Mutations in a minibinder against a bacterial 3-oxoacyl-[acyl-carrier-protein] reductase

This site posed a mixed chemical problem: a binder had to cover nonpolar strand and helix surfaces while satisfying the backbone groups and polar side chains among them. The target was a bacterial 3-oxoacyl-[acyl-carrier-protein] reductase, and the binder was a 67-residue miniprotein. Every structure and binding outcome here was computed, not measured.

Target sequence: MVNDVAAEFGGLSVLVANAGVYPQARLADLDDDQIDFIFDVNVKGMMHVVQAATPALRESGRGRIVVTSSITGNITGHPGWSHYGATKAAQMGFIRSAAMELARDKITVNAVMPGNIVTPGLKALGDAYIAEMAKAVPLGMLGEATDVGEAVAYLASDGARYVTGQSIVVDGGQILPEGPDALAEM

Starting binder: RRKKRIIIITPDGGLSIAEVDDGDDISAPPDAILVVLYVDDDDDDDDAFAFSLAIALVLRRRRRRSR

Backbone model:
Amino acid sequence: MVNDVAAEFGGLSVLVANAGVYPQARLADLDDDQIDFIFDVNVKGMMHVVQAATPALRESGRGRIVVTSSITGNITGHPGWSHYGATKAAQMGFIRSAAMELARDKITVNAVMPGNIVTPGLKALGDAYIAEMAKAVPLGMLGEATDVGEAVAYLASDGARYVTGQSIVVDGGQILPEGPDALAEM
Amino acid sequence: RRKKRIIIITPDGGLSIAEVDDGDDISAPPDAILVVLYVDDDDDDDDAFAFSLAIALVLRRRRRRSR
């Protein structure tokens, strides 16, 4: 397969690495195949995409890499997702070193950390289910993918040229409560 | 082999979707935006794709407004 970089007019300006699967497995049931799978997709897959896009991003002279991480594993934890959380934290470690290596190419490397975001599968469970999840969020609602997209758009913009190796949490305040009583006191 | 799905946004605002094998090089027009996700054979791929598409559409809209 030939990677044709358009040398006359610059290269790729923005890469969004949105690789992520989140199969559930309790720690007691987690096996090596499940661990290998999620690391292959979420960690190695991310690294390979960044490696593949770097020549084109370099050619643009203003490249942007944005990785979709998560609040899970970086800040919060959830039963059944210990392997997922590990991969999302590993992505943040990668971002910091990659940002150093790519800085002289004028490429920035950042992440977004979404909280609870509505998906088609979640909508299919019904409004009552979503409303119950929203109780854990200080803004009282789940996010939309477009809310994450706006943070990505900022990190991809010319206005973010001095932001690298960083992350933006997009969670409606989900990480902030110290417990259910704090939410009840609102 | 795992496959990846790529949403490509061109400078003129065109949007296309490609599926390539993991490990293949990625080709894109100049000044493109790429949103990349990995494709699994499971139904969970629909949610991941919808999420990625929503992000891509925001990026396309913002590029149009920024000149």

In the starting model, the binder's third strand paired with target residues V14 to N18, and its helix lay across target N18, T119, P120 and the helix beginning near A145. Each trial was made on the working design, the best one so far, and compared with it. All mutations were in the binder.

Trial 1. Under L34Q, predicted affinity for the target fell sharply. In the third strand, L34 had rested against target L12 and L15 and made backbone hydrogen bonds with V14 and V16. The variant could not be placed reliably on the target, so its contacts were unknown. A polar amide was plausibly ill suited to these nonpolar neighbours.

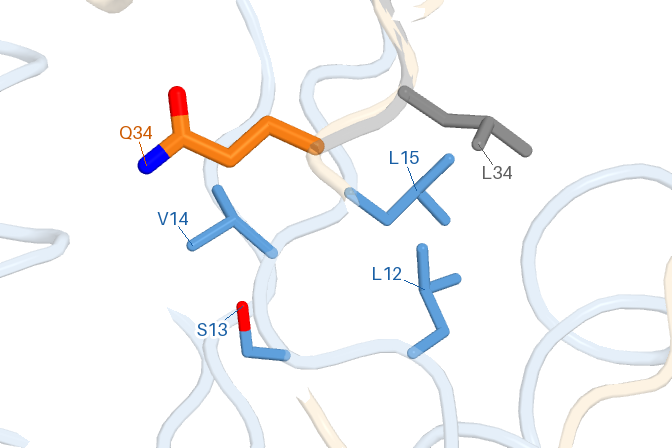
L34Q, overlaid on the earlier pose near target L12, V14 and L15, with the old side chain gray, the new one orange and target residues blue. Only one of the repeated predictions is pictured each time, with dashes for its possible hydrogen bonds; a bond that most other predictions lack is treated as absent in the text.

Trial 2. With D31P and L37F, the predicted interaction suffered. Loop residue D31 had formed a backbone hydrogen bond with target G11, a hydrogen bond to S13 and a salt bridge with target R62. Proline, which has no backbone NH, kept none of these. In the strand, F37 only grazed target N18 and A19, as leucine had. The lost bonds suggested a cause, but the two mutations were not separated.

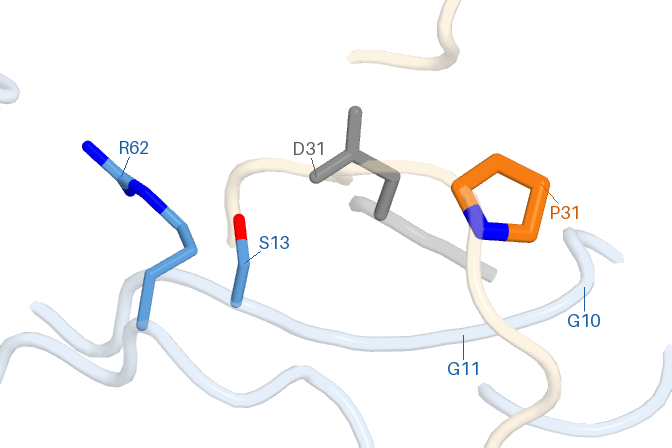
D31P beside target G10, G11, S13 and R62.

Trial 3. All told, the D31G and L37S variant was predicted to bind more strongly, and it became the working design. G31 kept the backbone bond with target G11 but gave up the side-chain links to S13 and R62, which thus appeared dispensable. S37 remained at the fringe of target N18 and A19, and binder R2 gained contact with target V41. Neither mutation could be credited alone.

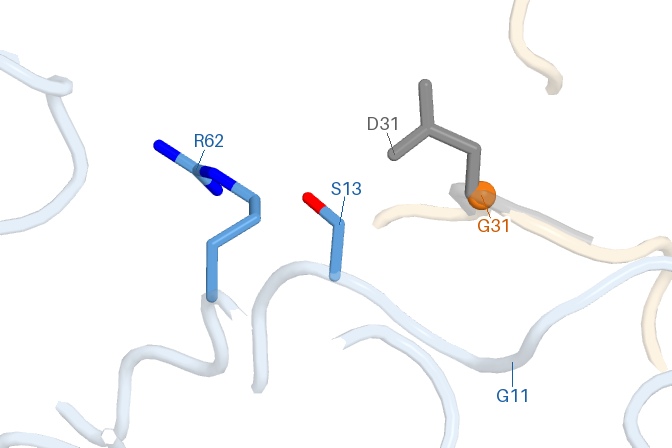
D31G beside target G11, S13 and R62.

Trial 4. S52D was expected to leave the binder far less able to bind. The serine, in the helix, had hydrogen-bonded to target N18, whereas aspartate lay against A145 in a shifted pose. Binder D47 also lost its bonds to target T119 and the G121 backbone. A charged group that cannot donate a hydrogen bond probably fitted poorly where the small hydroxyl had sat.

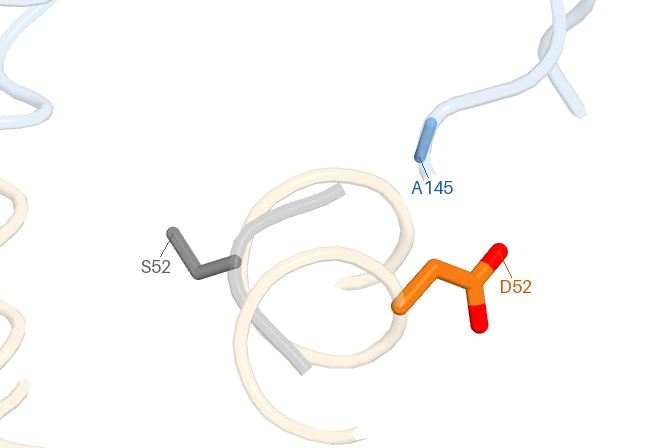
S52D near target A145, with the old binder overlaid on the new pose.

Trial 5. The predicted outcome of V36L was a loss of affinity. Leucine kept valine's contact with target V49 and added L15, but the backbone bond to A19 disappeared, as did that between binder A32 and target V14. Valine's compact, beta-branched side chain may have suited the strand pairing better.

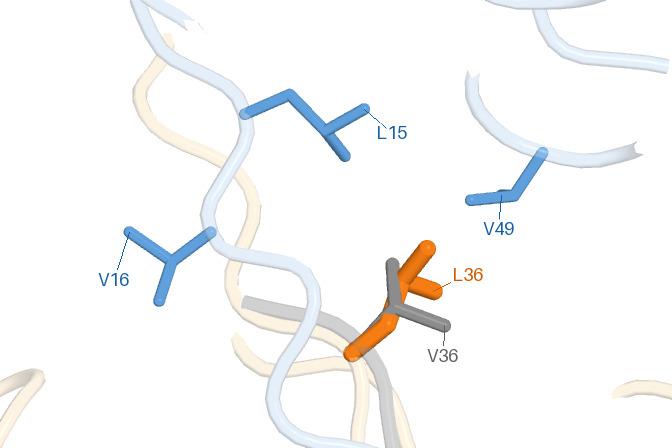
V36L among target L15, V16 and V49.

Trial 6. Under G31D and R62F, modelled affinity went down. The restored aspartate made only the backbone bond with target G11. In the binder's helix, F62 still lay against target A153 but could not replace arginine's salt bridge with E150. Binder A32 also lost its backbone bond with target V14. Either mutation could have contributed.

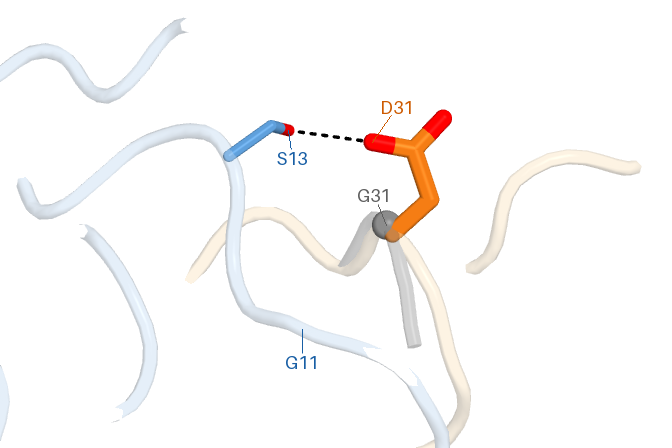
G31D beside target G11 and S13.

Trial 7. The interaction between the target and the D22S and R62P variant was predicted to weaken. Loop residue D22 had only brushed target H48, and serine made no lasting contact. P62 lost both target E150 and A153, and binder R63 came close to the like charge of target R62. Proline may also have disturbed the helix, although its effect was not isolated.

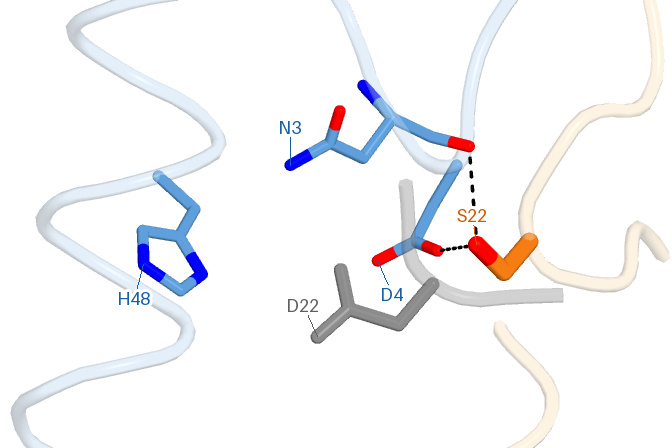
D22S near target N3, D4 and H48.

Trial 8. Overall, the Y38P variant was computed to bind more strongly, and it was carried forward. At the end of the third strand, tyrosine had contacted target A19, V41 and G45 and hydrogen-bonded to the G45 backbone. Proline retained only V41, but binder K4 took up a bond to the G45 backbone and binder F51 gained contact with target T68. Removing the large ring may have let the rest of the binder settle more closely.

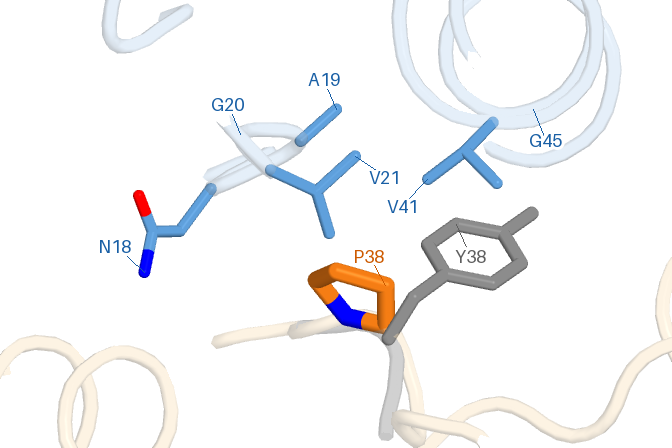
Y38P among target N18, A19, V41 and G45.

Trial 9. S37R was thought to leave the binder less able to bind. Arginine pressed against target N18, which serine had scarcely reached. However, binder K4 lost its hold on target G45, and binder A48 lost its backbone hydrogen bond to N18. The long side chain seemed to gain its contact at the expense of more useful ones.

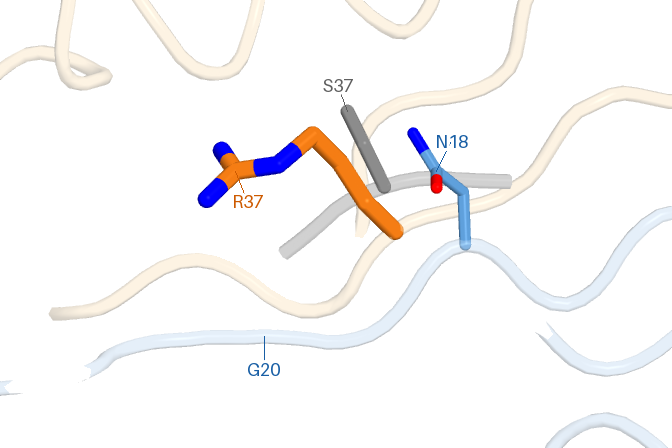
S37R beside target N18 and G20.

Trial 10. For L34A with S52D, the prediction was a large loss of affinity. A34 preserved the contact with target L12 and the backbone bonds with V14 and V16. D52 again traded target N18 for A145, the pose moved, and binder D47 parted from target T119. The resemblance to trial 4 pointed to the aspartate.

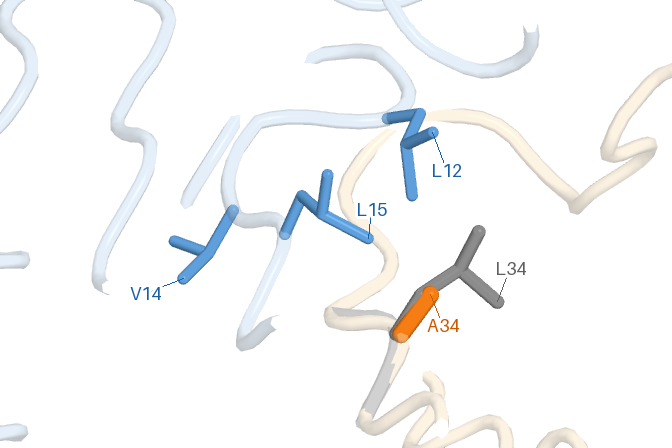
L34A beside target L12, V14 and L15.

Trial 11. Under S52D alone, now on the design carrying P38, predicted affinity dropped steeply. Aspartate lost the bond to target N18 and only skimmed A145. In the displaced pose, binder S37 bonded to N18 instead, while binder D47 lost target T119 and G121. S52D was therefore sufficient for a large predicted loss in this background too.

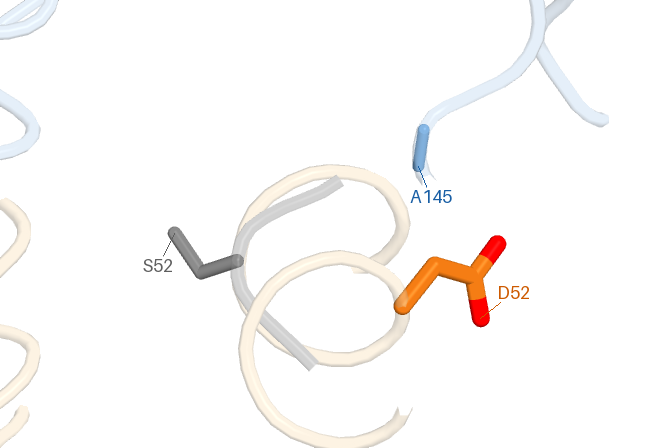
S52D near target A145, with the earlier binder superposed on the new pose.

Trial 12. With L34A alone, the modelled interaction was essentially unaffected, and the working design kept its leucine. Alanine maintained the contact with target L12 and the backbone bonds with V14 and V16, although binder I26 left target A52. Read with trial 1, this suggested that nonpolar character mattered more than size at position 34.

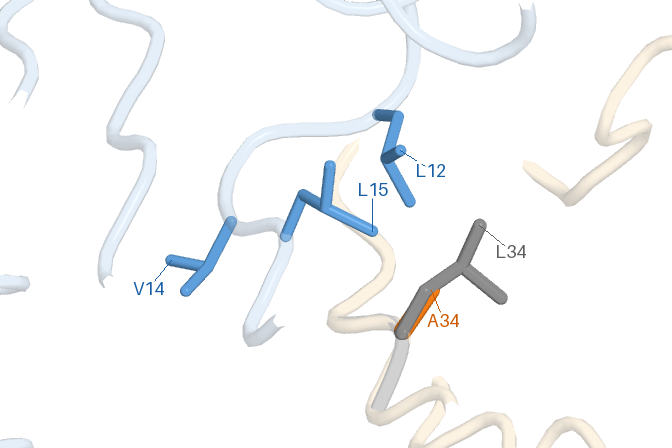
L34A near target L12, V14 and L15.

Trial 13. Taken together, I6V and S52D were predicted to make binding much weaker. Position 6, in the binder's first strand, had no persistent target contact with either residue. D52 once more sat against target A145 instead of bonding to N18, and the shifted pose cost binder D47 its bonds to target T119 and G121. I6V evidently offered no rescue.

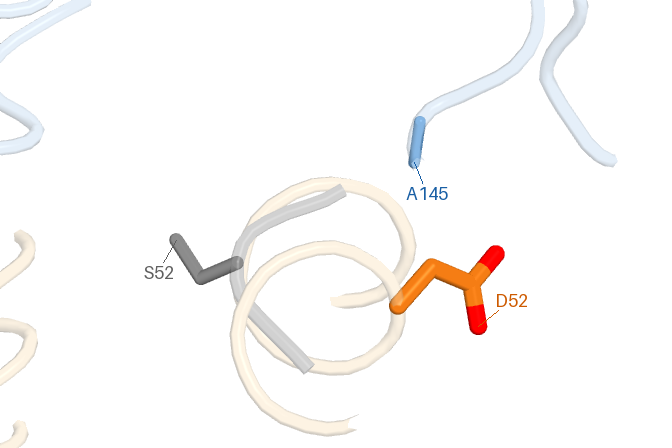
S52D beside target A145, with the old binder laid over the new pose.

Trial 14. The D25L and S37R variant was expected to be much less able to bind. In a loop, L25 reached target A52, where aspartate had made no stable contact, while R37 only grazed N18 and G20. Contacts were lost between binder K4 and target G45, binder A48 and target N18, and binder F51 and target T68. The fall exceeded that for S37R alone, so D25L may have added a cost that its own contact did not explain.

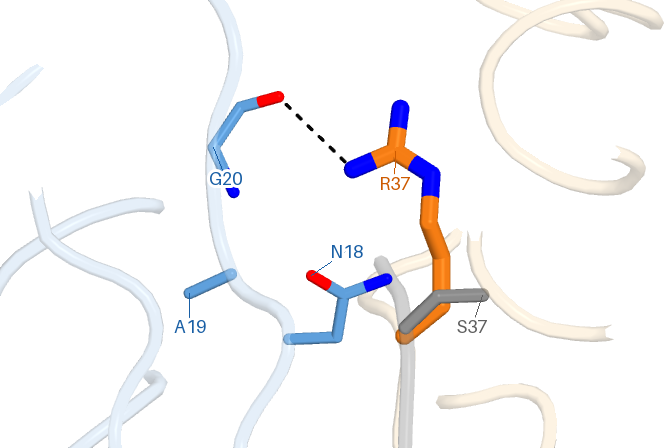
S37R near target N18, A19 and G20.

Trial 15. The computed outcome of I8A with A32K was a large loss of affinity. Position 8, in the first strand, had no sustained target contact before or after. K32 kept alanine's backbone bonds with target S13 and V14 and added another bond to S13, while binder D22 lost contact with target H48. These changes did not account for so large a fall. Shortening I8 might have loosened the binder's own fold.

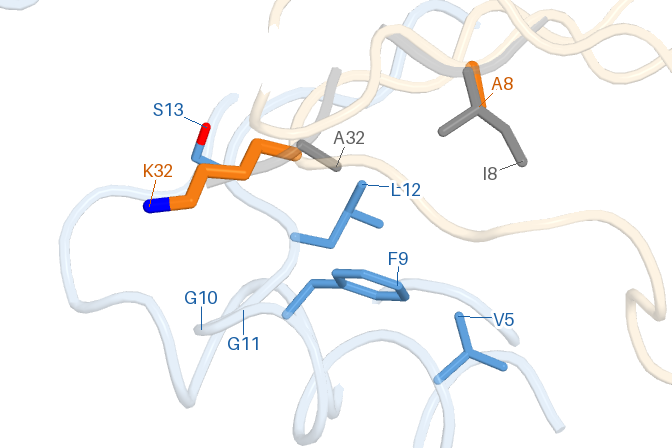
A32K and I8A, with target F9, G11, L12 and S13.

Trial 16. Under L59H, predicted affinity went down sharply. Leucine had lain against V152 and A153 of the target helix, whereas histidine found no lasting partner. The pose shifted, and binder D47 lost target T119 and G121. This nonpolar patch probably suited an aliphatic side chain better than a polar ring.

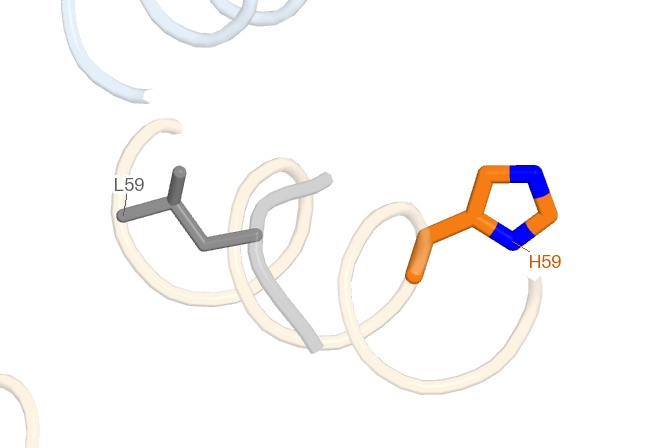
L59H, with the old binder overlaid on the new pose and no target residue near enough to be drawn.

Trial 17. With A28L, the predicted interaction was about the same, and the mutation was not retained. Leucine made fuller contact with target L12 than alanine had, but added nonpolar contact from this loop brought no evident benefit.

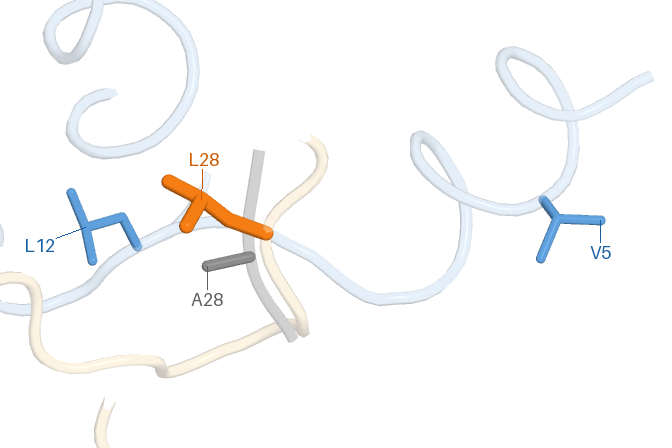
A28L beside target V5 and L12.

Trial 18. All told, the A48E variant was modelled to bind no differently, and the working design stood. Both residues hydrogen-bonded to target N18 through the backbone, which probably explained why this helix position accepted a larger, charged side chain.

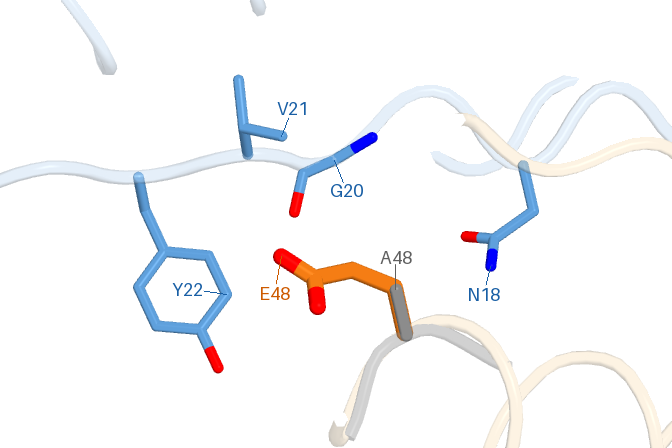
A48E near target N18, G20, V21 and Y22.

The best design was that of trial 8, carrying D31G, L37S and Y38P. It had a confidently modelled interface and was predicted to bind far better than the starting binder.

Final binder: RRKKRIIIITPDGGLSIAEVDDGDDISAPPGAILVVSPVDDDDDDDDAFAFSLAIALVLRRRRRRSR

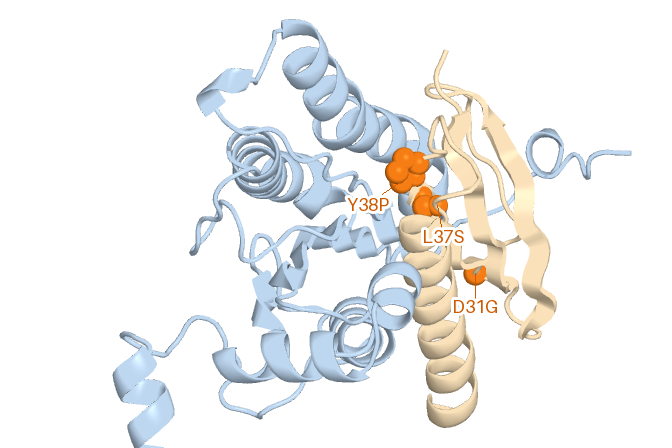
The final complex, with the target pale blue, the binder pale orange and side chains that differ from the start shown as orange spheres.

The predictions favored a binder whose residues 31 to 36 paired through the backbone with target G11 to N18. Along that stretch they favored glycine at 31 (gained together with S37), leucine or alanine at 34 and valine at 36. These were followed by a small serine at 37 and proline at 38, with binder K4 reaching target G45. In the helix, they favored serine at 52 for target N18 and leucine at 59 for target V152 and A153. Binder D47 bonded to target T119 and G121, F51, I55 and V58 supplied nonpolar packing, and R61 and R62 paired with target E150, although none of these was mutated alone. Positions 28 and 48 tolerated the larger residues tried. The predictions most strongly disfavored glutamine at 34, aspartate at 52, histidine at 59 and the pairs I8A with A32K and D25L with S37R. They also disfavored leucine at 36, arginine at 37, and the paired mutations that placed proline at 31 or removed the arginine at 62.